Side-chain changes in a minibinder against uracil-DNA glycosylase

The target is a bacterial uracil-DNA glycosylase, a repair enzyme that removes uracil from DNA. Its site combines hydrophobic strands, a neighboring helix face and the loops around them. Every structure and outcome here comes from a computer prediction, with nothing measured in the laboratory.

Target sequence: MQPNAKFPPSLRNMYKELADDIGCVRQTPHLQDWAREGVLLLNTVLTVRQGEANSHRDIGWETFTDEIIKAVSDYKEHVVFILWGKPAQQKIKLIDTSKHCIIKSVHPSPLSAYRGFFGSKPYSKANTYLESVGKSPINWCESEA

Starting binder, 63 residues: QDEDSNPIGMIFPKNDPPVEYPFERDDPELSYTIILDGNNITFRFKDGTKLSLVPKGYYYVLQ

Computed backbone of the complex, before any changes:
Amino acid sequence: MQPNAKFPPSLRNMYKELADDIGCVRQTPHLQDWAREGVLLLNTVLTVRQGEANSHRDIGWETFTDEIIKAVSDYKEHVVFILWGKPAQQKIKLIDTSKHCIIKSVHPSPLSAYRGFFGSKPYSKANTYLESVGKSPINWCESEA
Amino acid sequence: QDEDSNPIGMIFPKNDPPVEYPFERDDPELSYTIILDGNNITFRFKDGTKLSLVPKGYYYVLQ
């Protein structure tokens, strides 16, 4: 079937790796089902709407990102952090790695994905960790669940 | 650009109760509390203003 849906290129590569890693096919550009499973994808660069009311586009998005990471590290347990690319991986210093799982991978961008993102298996690695600490795995497949 | 994200994936185990994490600054106008309710993250400022990190497509935005 010819795909007519537009995907961001990095998300297309994430879905390609998902199929290879777990066998799921996802075709939606939306991640609400992952959000319902407890997955948060937080960007390290400014993701506040650039042309909207936020005149403070550089005021502290990276600072807010850092504070979120610190708060999660300090107050939660057994969180899986998946760090795609070097800017994300620089955040490791904010994470208590004795409490949480770190999965590092090359960024899924088309510019880098063939240099190590493909084959990195982040989805099964996350679930293996969660099961090892007695937690339910994530349903990464497109579903209502 | 909008497609040029450097995501950090955070996967919260089931049954995470909400917690609050204060970030106090010398200037109280710059102080806020981070509320962690699973993957729902909110910043509450001293004046009562709240900004929540919400999904918009495959990105998150503050609103």

The binder's first strand, I8 to I11, makes backbone hydrogen bonds with target L40, L42, V80 and I82, while other binder strands cover the target helix that runs through F64, I68, A71 and Y75. Each design is made from and compared with the parent sequence, meaning the best one so far.

1. What happens with N6T/I34Y? Binder N6, in a loop, shares a backbone hydrogen bond with target T44 and touches P87, while binder I34, in the third strand, rests against target E67 and A71. Computed binding goes down, and the parent sequence stays. T6 touches target W84 but lacks the hydrogen bond, Y34 meets target I68 and A71, and binder L36 loses target A71, V72 and K76. The loop may shift or the tyrosine may crowd its neighbor, but neither change can be blamed alone.

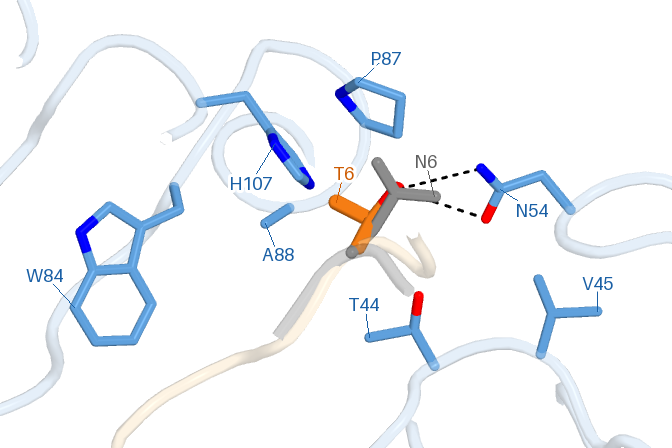
N6T near target T44, W84 and P87, with the old side chain gray, the new one orange and target residues blue. The close-ups each come from a single predicted structure, whose polar contacts are dashed; only those that persist from model to model count as bonds in the text.

2. How does I34V fare, shortening that same side chain beside target E67 and A71? Computed binding holds about level, so the change is left behind. V34 keeps only target A71, which binder F23 now also reaches. The extra carbon of isoleucine seems dispensable here.

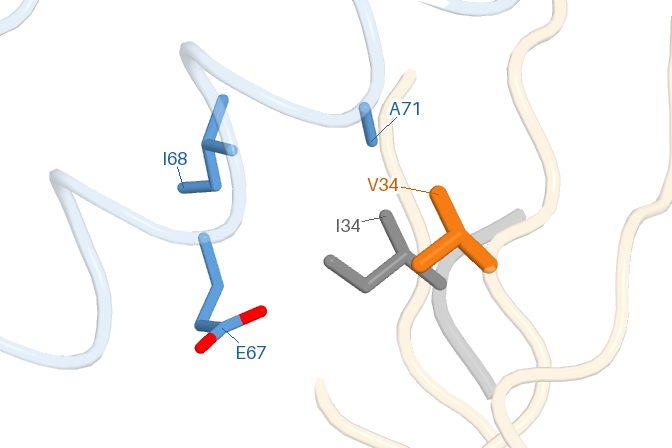
I34V beside target E67, I68 and A71.

3. What about I41M/K56V? Binder I41, in the fourth strand, touches target I68, and binder K56, in the fifth, has no lasting partner. Computed binding hardly moves, and neither change is kept. M41 still meets target I68 and V56 remains unengaged, so the pair probably just trades one hydrophobic contact for a similar one.

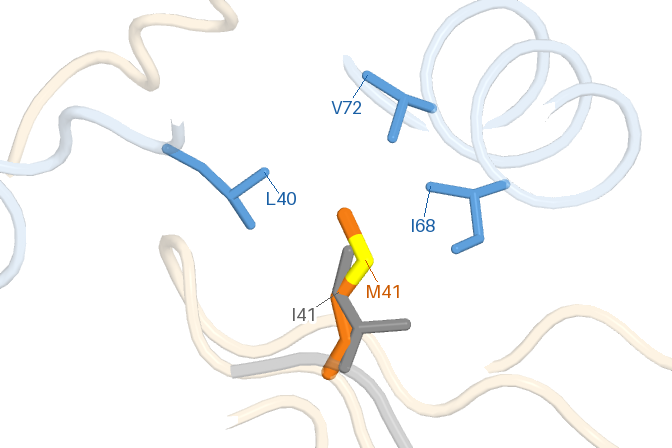
I41M with target L40, I68 and V72.

4. Binder L62, in the sixth strand, lies against target V48, W61 and F64, so what does L62M do? There is no clear change in computed binding, and leucine stays. M62 retains only target W61, while binder L53 picks up target I68. This edge of the interface may tolerate some rearrangement.

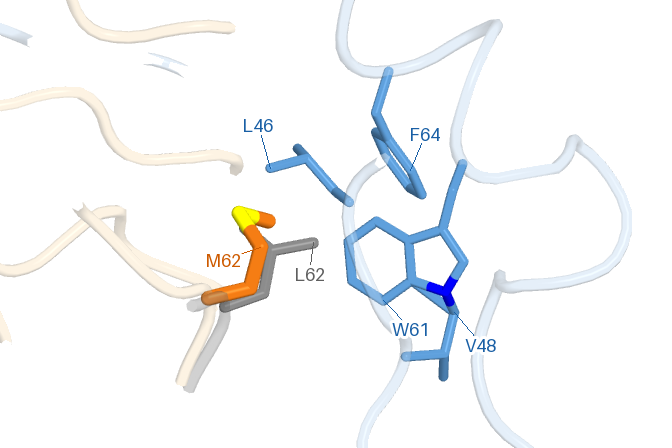
L62M among target L46, V48, W61 and F64.

5. What follows from Y21M, in the second strand, where the tyrosine leans on target A71 and Y75? Computed binding stays much the same, and the parent sequence stands. M21 reaches both of those target residues, suggesting that the contact does not require an aromatic ring.

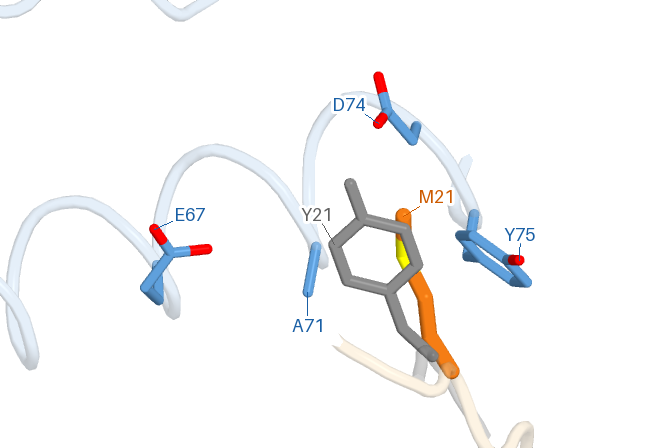
Y21M facing target A71, D74 and Y75.

6. And Y21V, replacing the same tyrosine against target A71 and Y75? Computed binding goes up, and this becomes the parent sequence. V21 keeps both partners; elsewhere, binder F45 gains target R57, while binder V19 and I34 lose target Y75 and A71 respectively. Methionine had the same partners without a gain, so these contacts do not explain the result. Perhaps valine, short and branched next to the backbone, better suits a strand lying close to a helix.

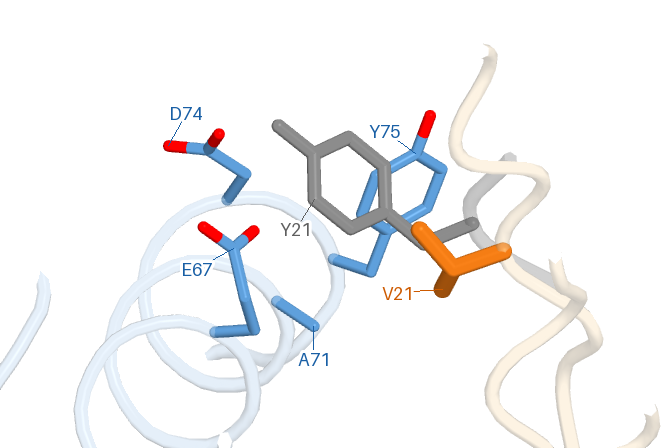
Y21V facing target A71, D74 and Y75.

7. Does V61I matter, at a sixth-strand position with no consistent hold on the target? Computed binding is essentially unchanged, so valine remains. The longer I61 does reach target T47 and R49, but touching these polar loop residues probably buries little hydrophobic surface.

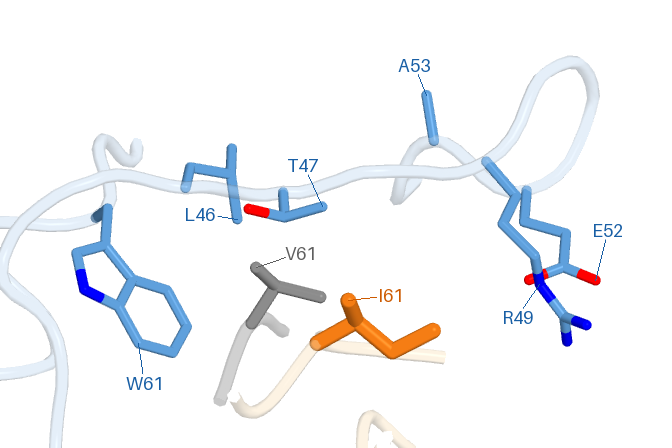
V61I near target T47 and R49.

8. What does I11V do in the first strand, where isoleucine nestles among target V80, I82, I138 and W140? It leaves computed binding about where it was and is not carried forward. V11 loses target I82 but keeps the others, along with the backbone hydrogen bond to target V80. Preserved strand pairing may be why the trim is tolerated.

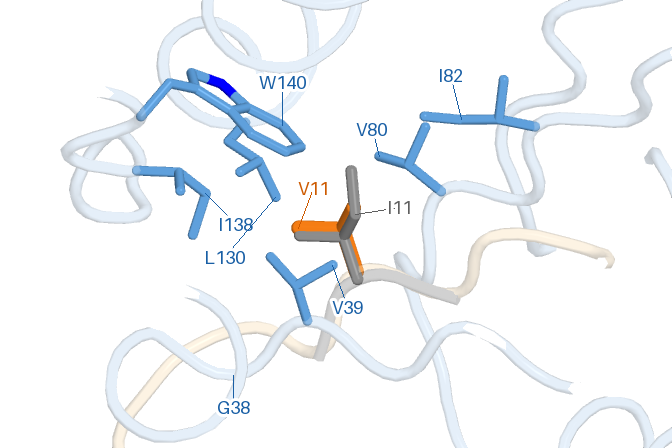
I11V among target V80, I82, I138 and W140.

9. Next door, binder M10 contacts target L40, L42, V72 and F81, so how does M10L compare? Computed binding comes out similar, and methionine is retained. L10 gives up the packing against target L40 but preserves the backbone hydrogen bond to it and the other contacts. Either hydrophobic side chain appears to fill the space adequately.

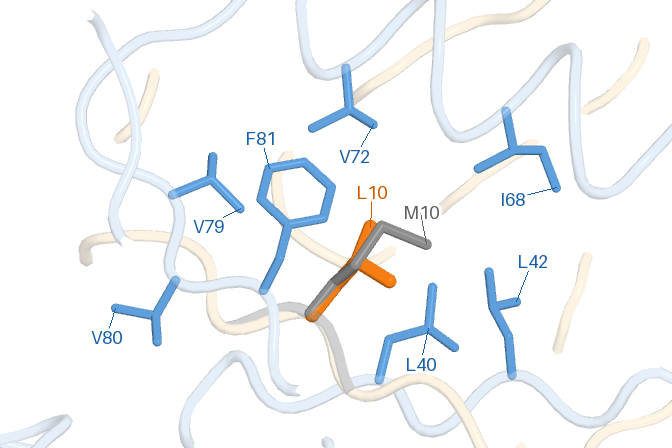
M10L among target L40, L42, V72 and F81.

10. What comes of E29D/L62I? Binder E29, in a loop, grazes target R57, while binder L62 now lies against target V48 and F64. Computed binding shows no real shift, and both changes are dropped. D29 has no regular contact, and I62 adds target L46 to leucine's partners. The changes could each be neutral or could offset one another.

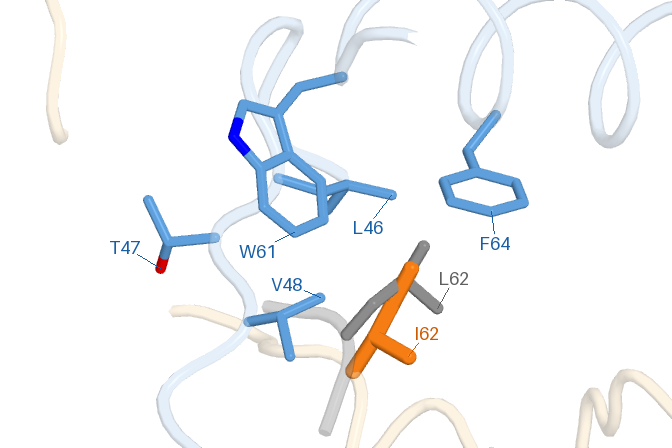
L62I beside target L46, V48 and F64.

11. Would Q63M make a difference at the binder's C-terminus, where glutamine has no settled partner? Computed binding remains about level, and so the parent sequence is kept. M63 finds no partner either, which probably leaves its hydrophobic surface unused. Far along the chain, binder D4 gains hydrogen bonds to target S10 and H107, without evident benefit.

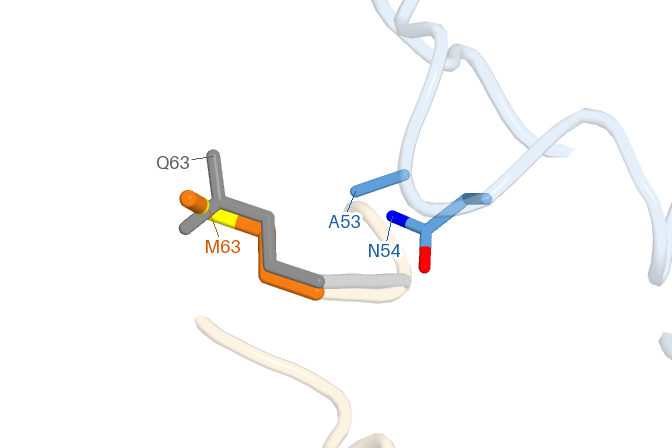
Q63M with target A53 and N54.

12. What if that unengaged glutamine becomes small and polar, with Q63S? Again computed binding scarcely changes, and glutamine stays. S63 also makes no persistent contact. Such different side chains behaving alike suggests that this position contributes little.

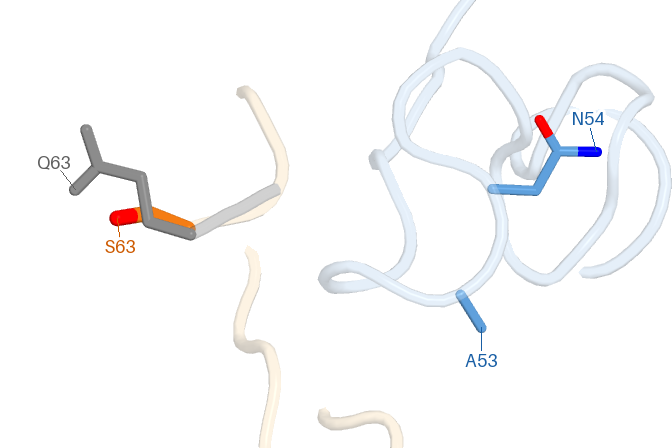
Q63S with target A53 and N54.

13. Binder N39, in a loop, hydrogen-bonds to the backbone of target A35 and V39, so what is the effect of N39L? Computed binding holds steady, and the change is not adopted. Leucine's side chain cannot form those bonds, but it settles against target A35, G38, V39 and L40. Nonpolar contact plausibly makes up for the lost polar ones.

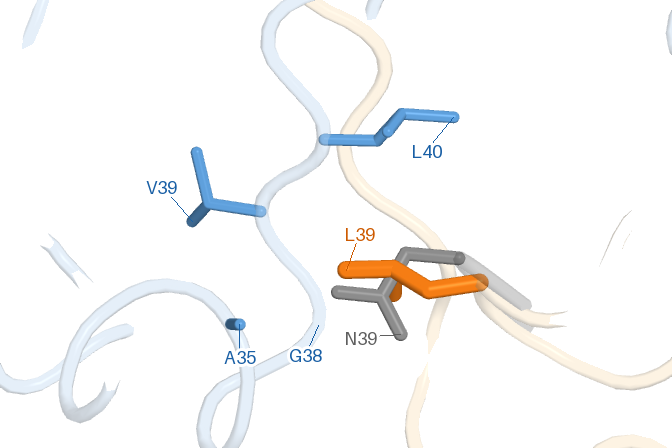
N39L against target A35, G38, V39 and L40.

14. How about E3D, in the N-terminal loop, where glutamate only brushes target P8, P9, S10 and H107? Computed binding is little affected, so glutamate remains. D3 touches target P9 and hydrogen-bonds to the backbone of target S10. Holding a flexible end in place may cost about as much as such contacts return.

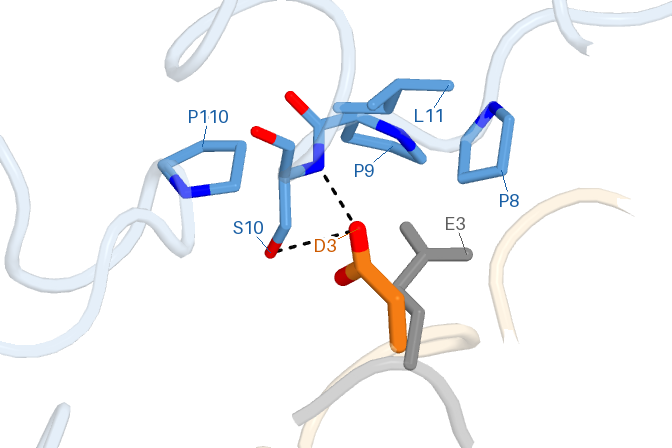
E3D near target P8, P9 and S10.

15. What does G57D bring to a loop position that makes no regular contact with the target? Computed binding stays roughly even, and glycine is kept. D57 just skims target P29 and H30, so its charge probably remains mostly in water.

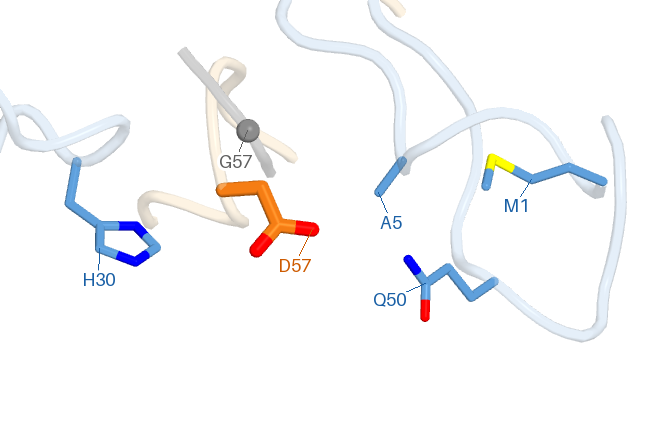
G57D with target M1, A5, H30 and Q50.

16. How does L62M behave now that the parent sequence carries V21, with the leucine touching target V48 and F64? As before, computed binding is about the same, and leucine stays. M62 only grazes target V48 and R49. That looser fit has no clear cost, which suggests this side chain is not a main anchor.

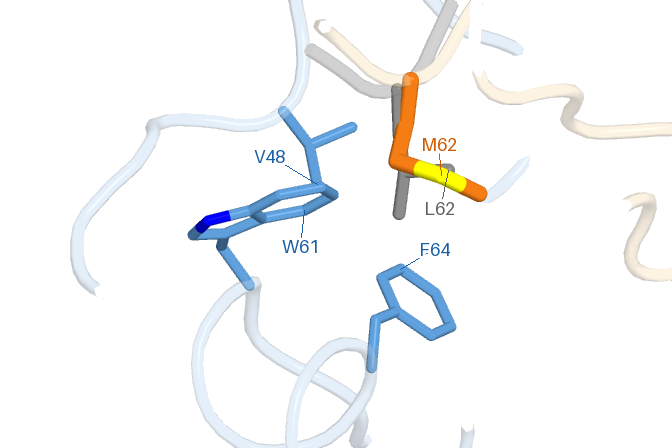
L62M near target V48, W61 and F64.

17. Binder D47, in a loop, forms a salt bridge with target R57, so where does D47Q lead? Computed binding barely shifts, and the parent sequence carries on. Q47 has no stable contact, and binder F45 also lets go of target R57. The bridge may be worth little, as is common where water competes for surface charges.

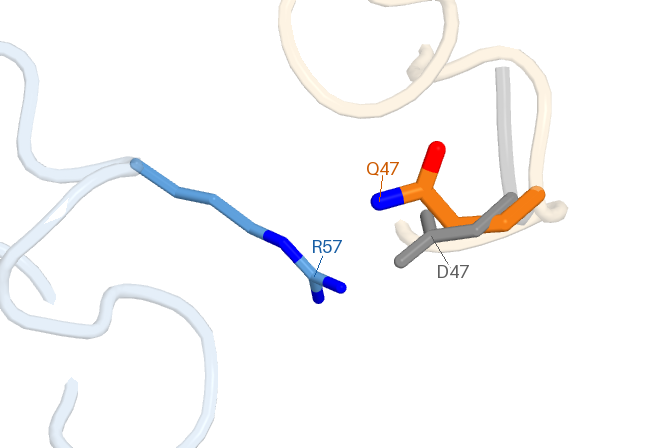
D47Q with target R57.

18. What happens with S5R/P55L? Binder S5, in the N-terminal loop, hydrogen-bonds to target N43, while binder P55, in the fifth strand, has no lasting contact. Computed binding goes up, and both changes enter the parent sequence. R5 makes a backbone hydrogen bond to target H107, and L55 meets target L31 and Q32. Binder N6 also gains target L41 and N43, and binder P7 gains target A88. The loop may sit better, and replacing proline may favor the strand while adding contact, but the credit cannot be divided.

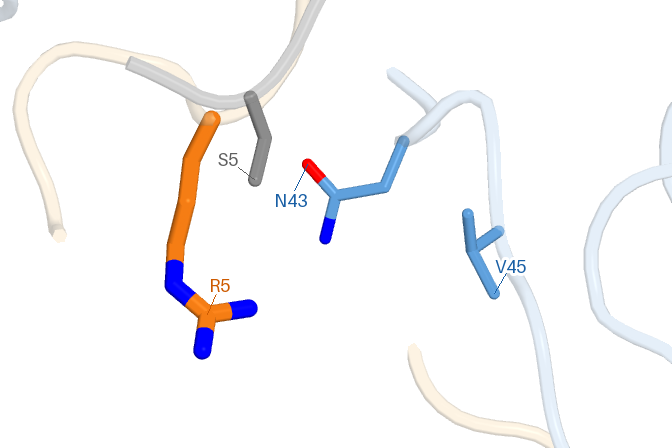
S5R near target N43 and V45.

19. What does F23V do in the second strand, where phenylalanine now touches target A71? Computed binding goes up, and the change is kept. V23 itself only brushes target E67, but binder P22 gains target Y75 and binder N39 engages target A35 and V39. Meanwhile, binder F12 loses target V79 and binder L55 loses target L31. The benefit is probably indirect, with a compact, strand-favoring residue letting the binder settle against the helix.

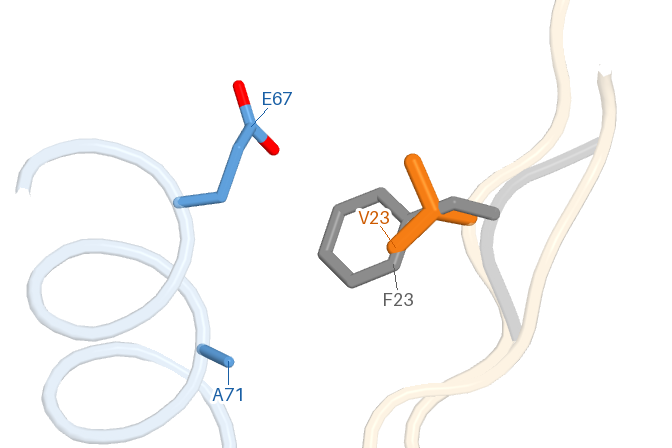
F23V beside target E67 and A71.

The best design carries S5R/Y21V/F23V/P55L, and its computed binding is far above that of the start.

Its sequence: QDEDRNPIGMIFPKNDPPVEVPVERDDPELSYTIILDGNNITFRFKDGTKLSLVLKGYYYVLQ

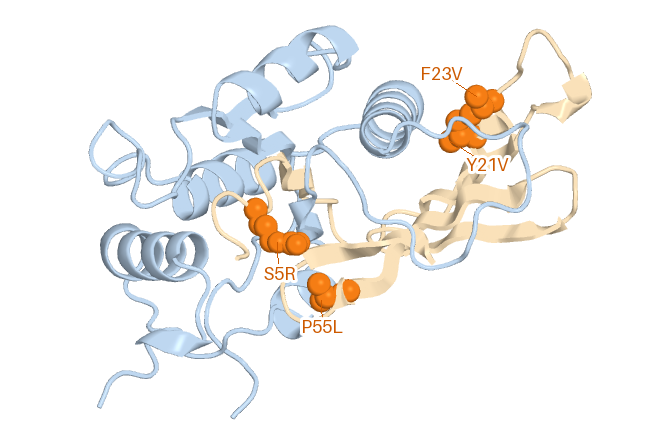
The whole final complex, with the target pale blue, the binder pale orange and side chains that differ from the start as orange spheres.

So what does this target want? The predictions favor a binder strand paired with the target backbone at L40, L42, V80 and I82, carrying hydrophobic side chains at binder positions 8, 10 and 11, followed by F12. Leucine serves about as well at 10, as does valine at 11. Binder L36, I41, F43 and L53 add nonpolar cover over target F64, I68, A71 and V72. Many of these binder positions are never varied, so their importance is inferred from the modelled contacts.

Facing the target helix, the predictions favor valine over the original aromatic rings at binder positions 21 and 23, whereas methionine at 21 brings no gain. They also favor arginine at binder position 5 together with leucine at 55, near target H107 and Q32 respectively.

The combination to avoid is N6T/I34Y, which lowers computed binding and disturbs both a backbone hydrogen bond and the packing of binder L36. The changes tried at binder positions 3, 39, 47, 57 and 61 to 63 offer little predicted gain, even when they add contacts.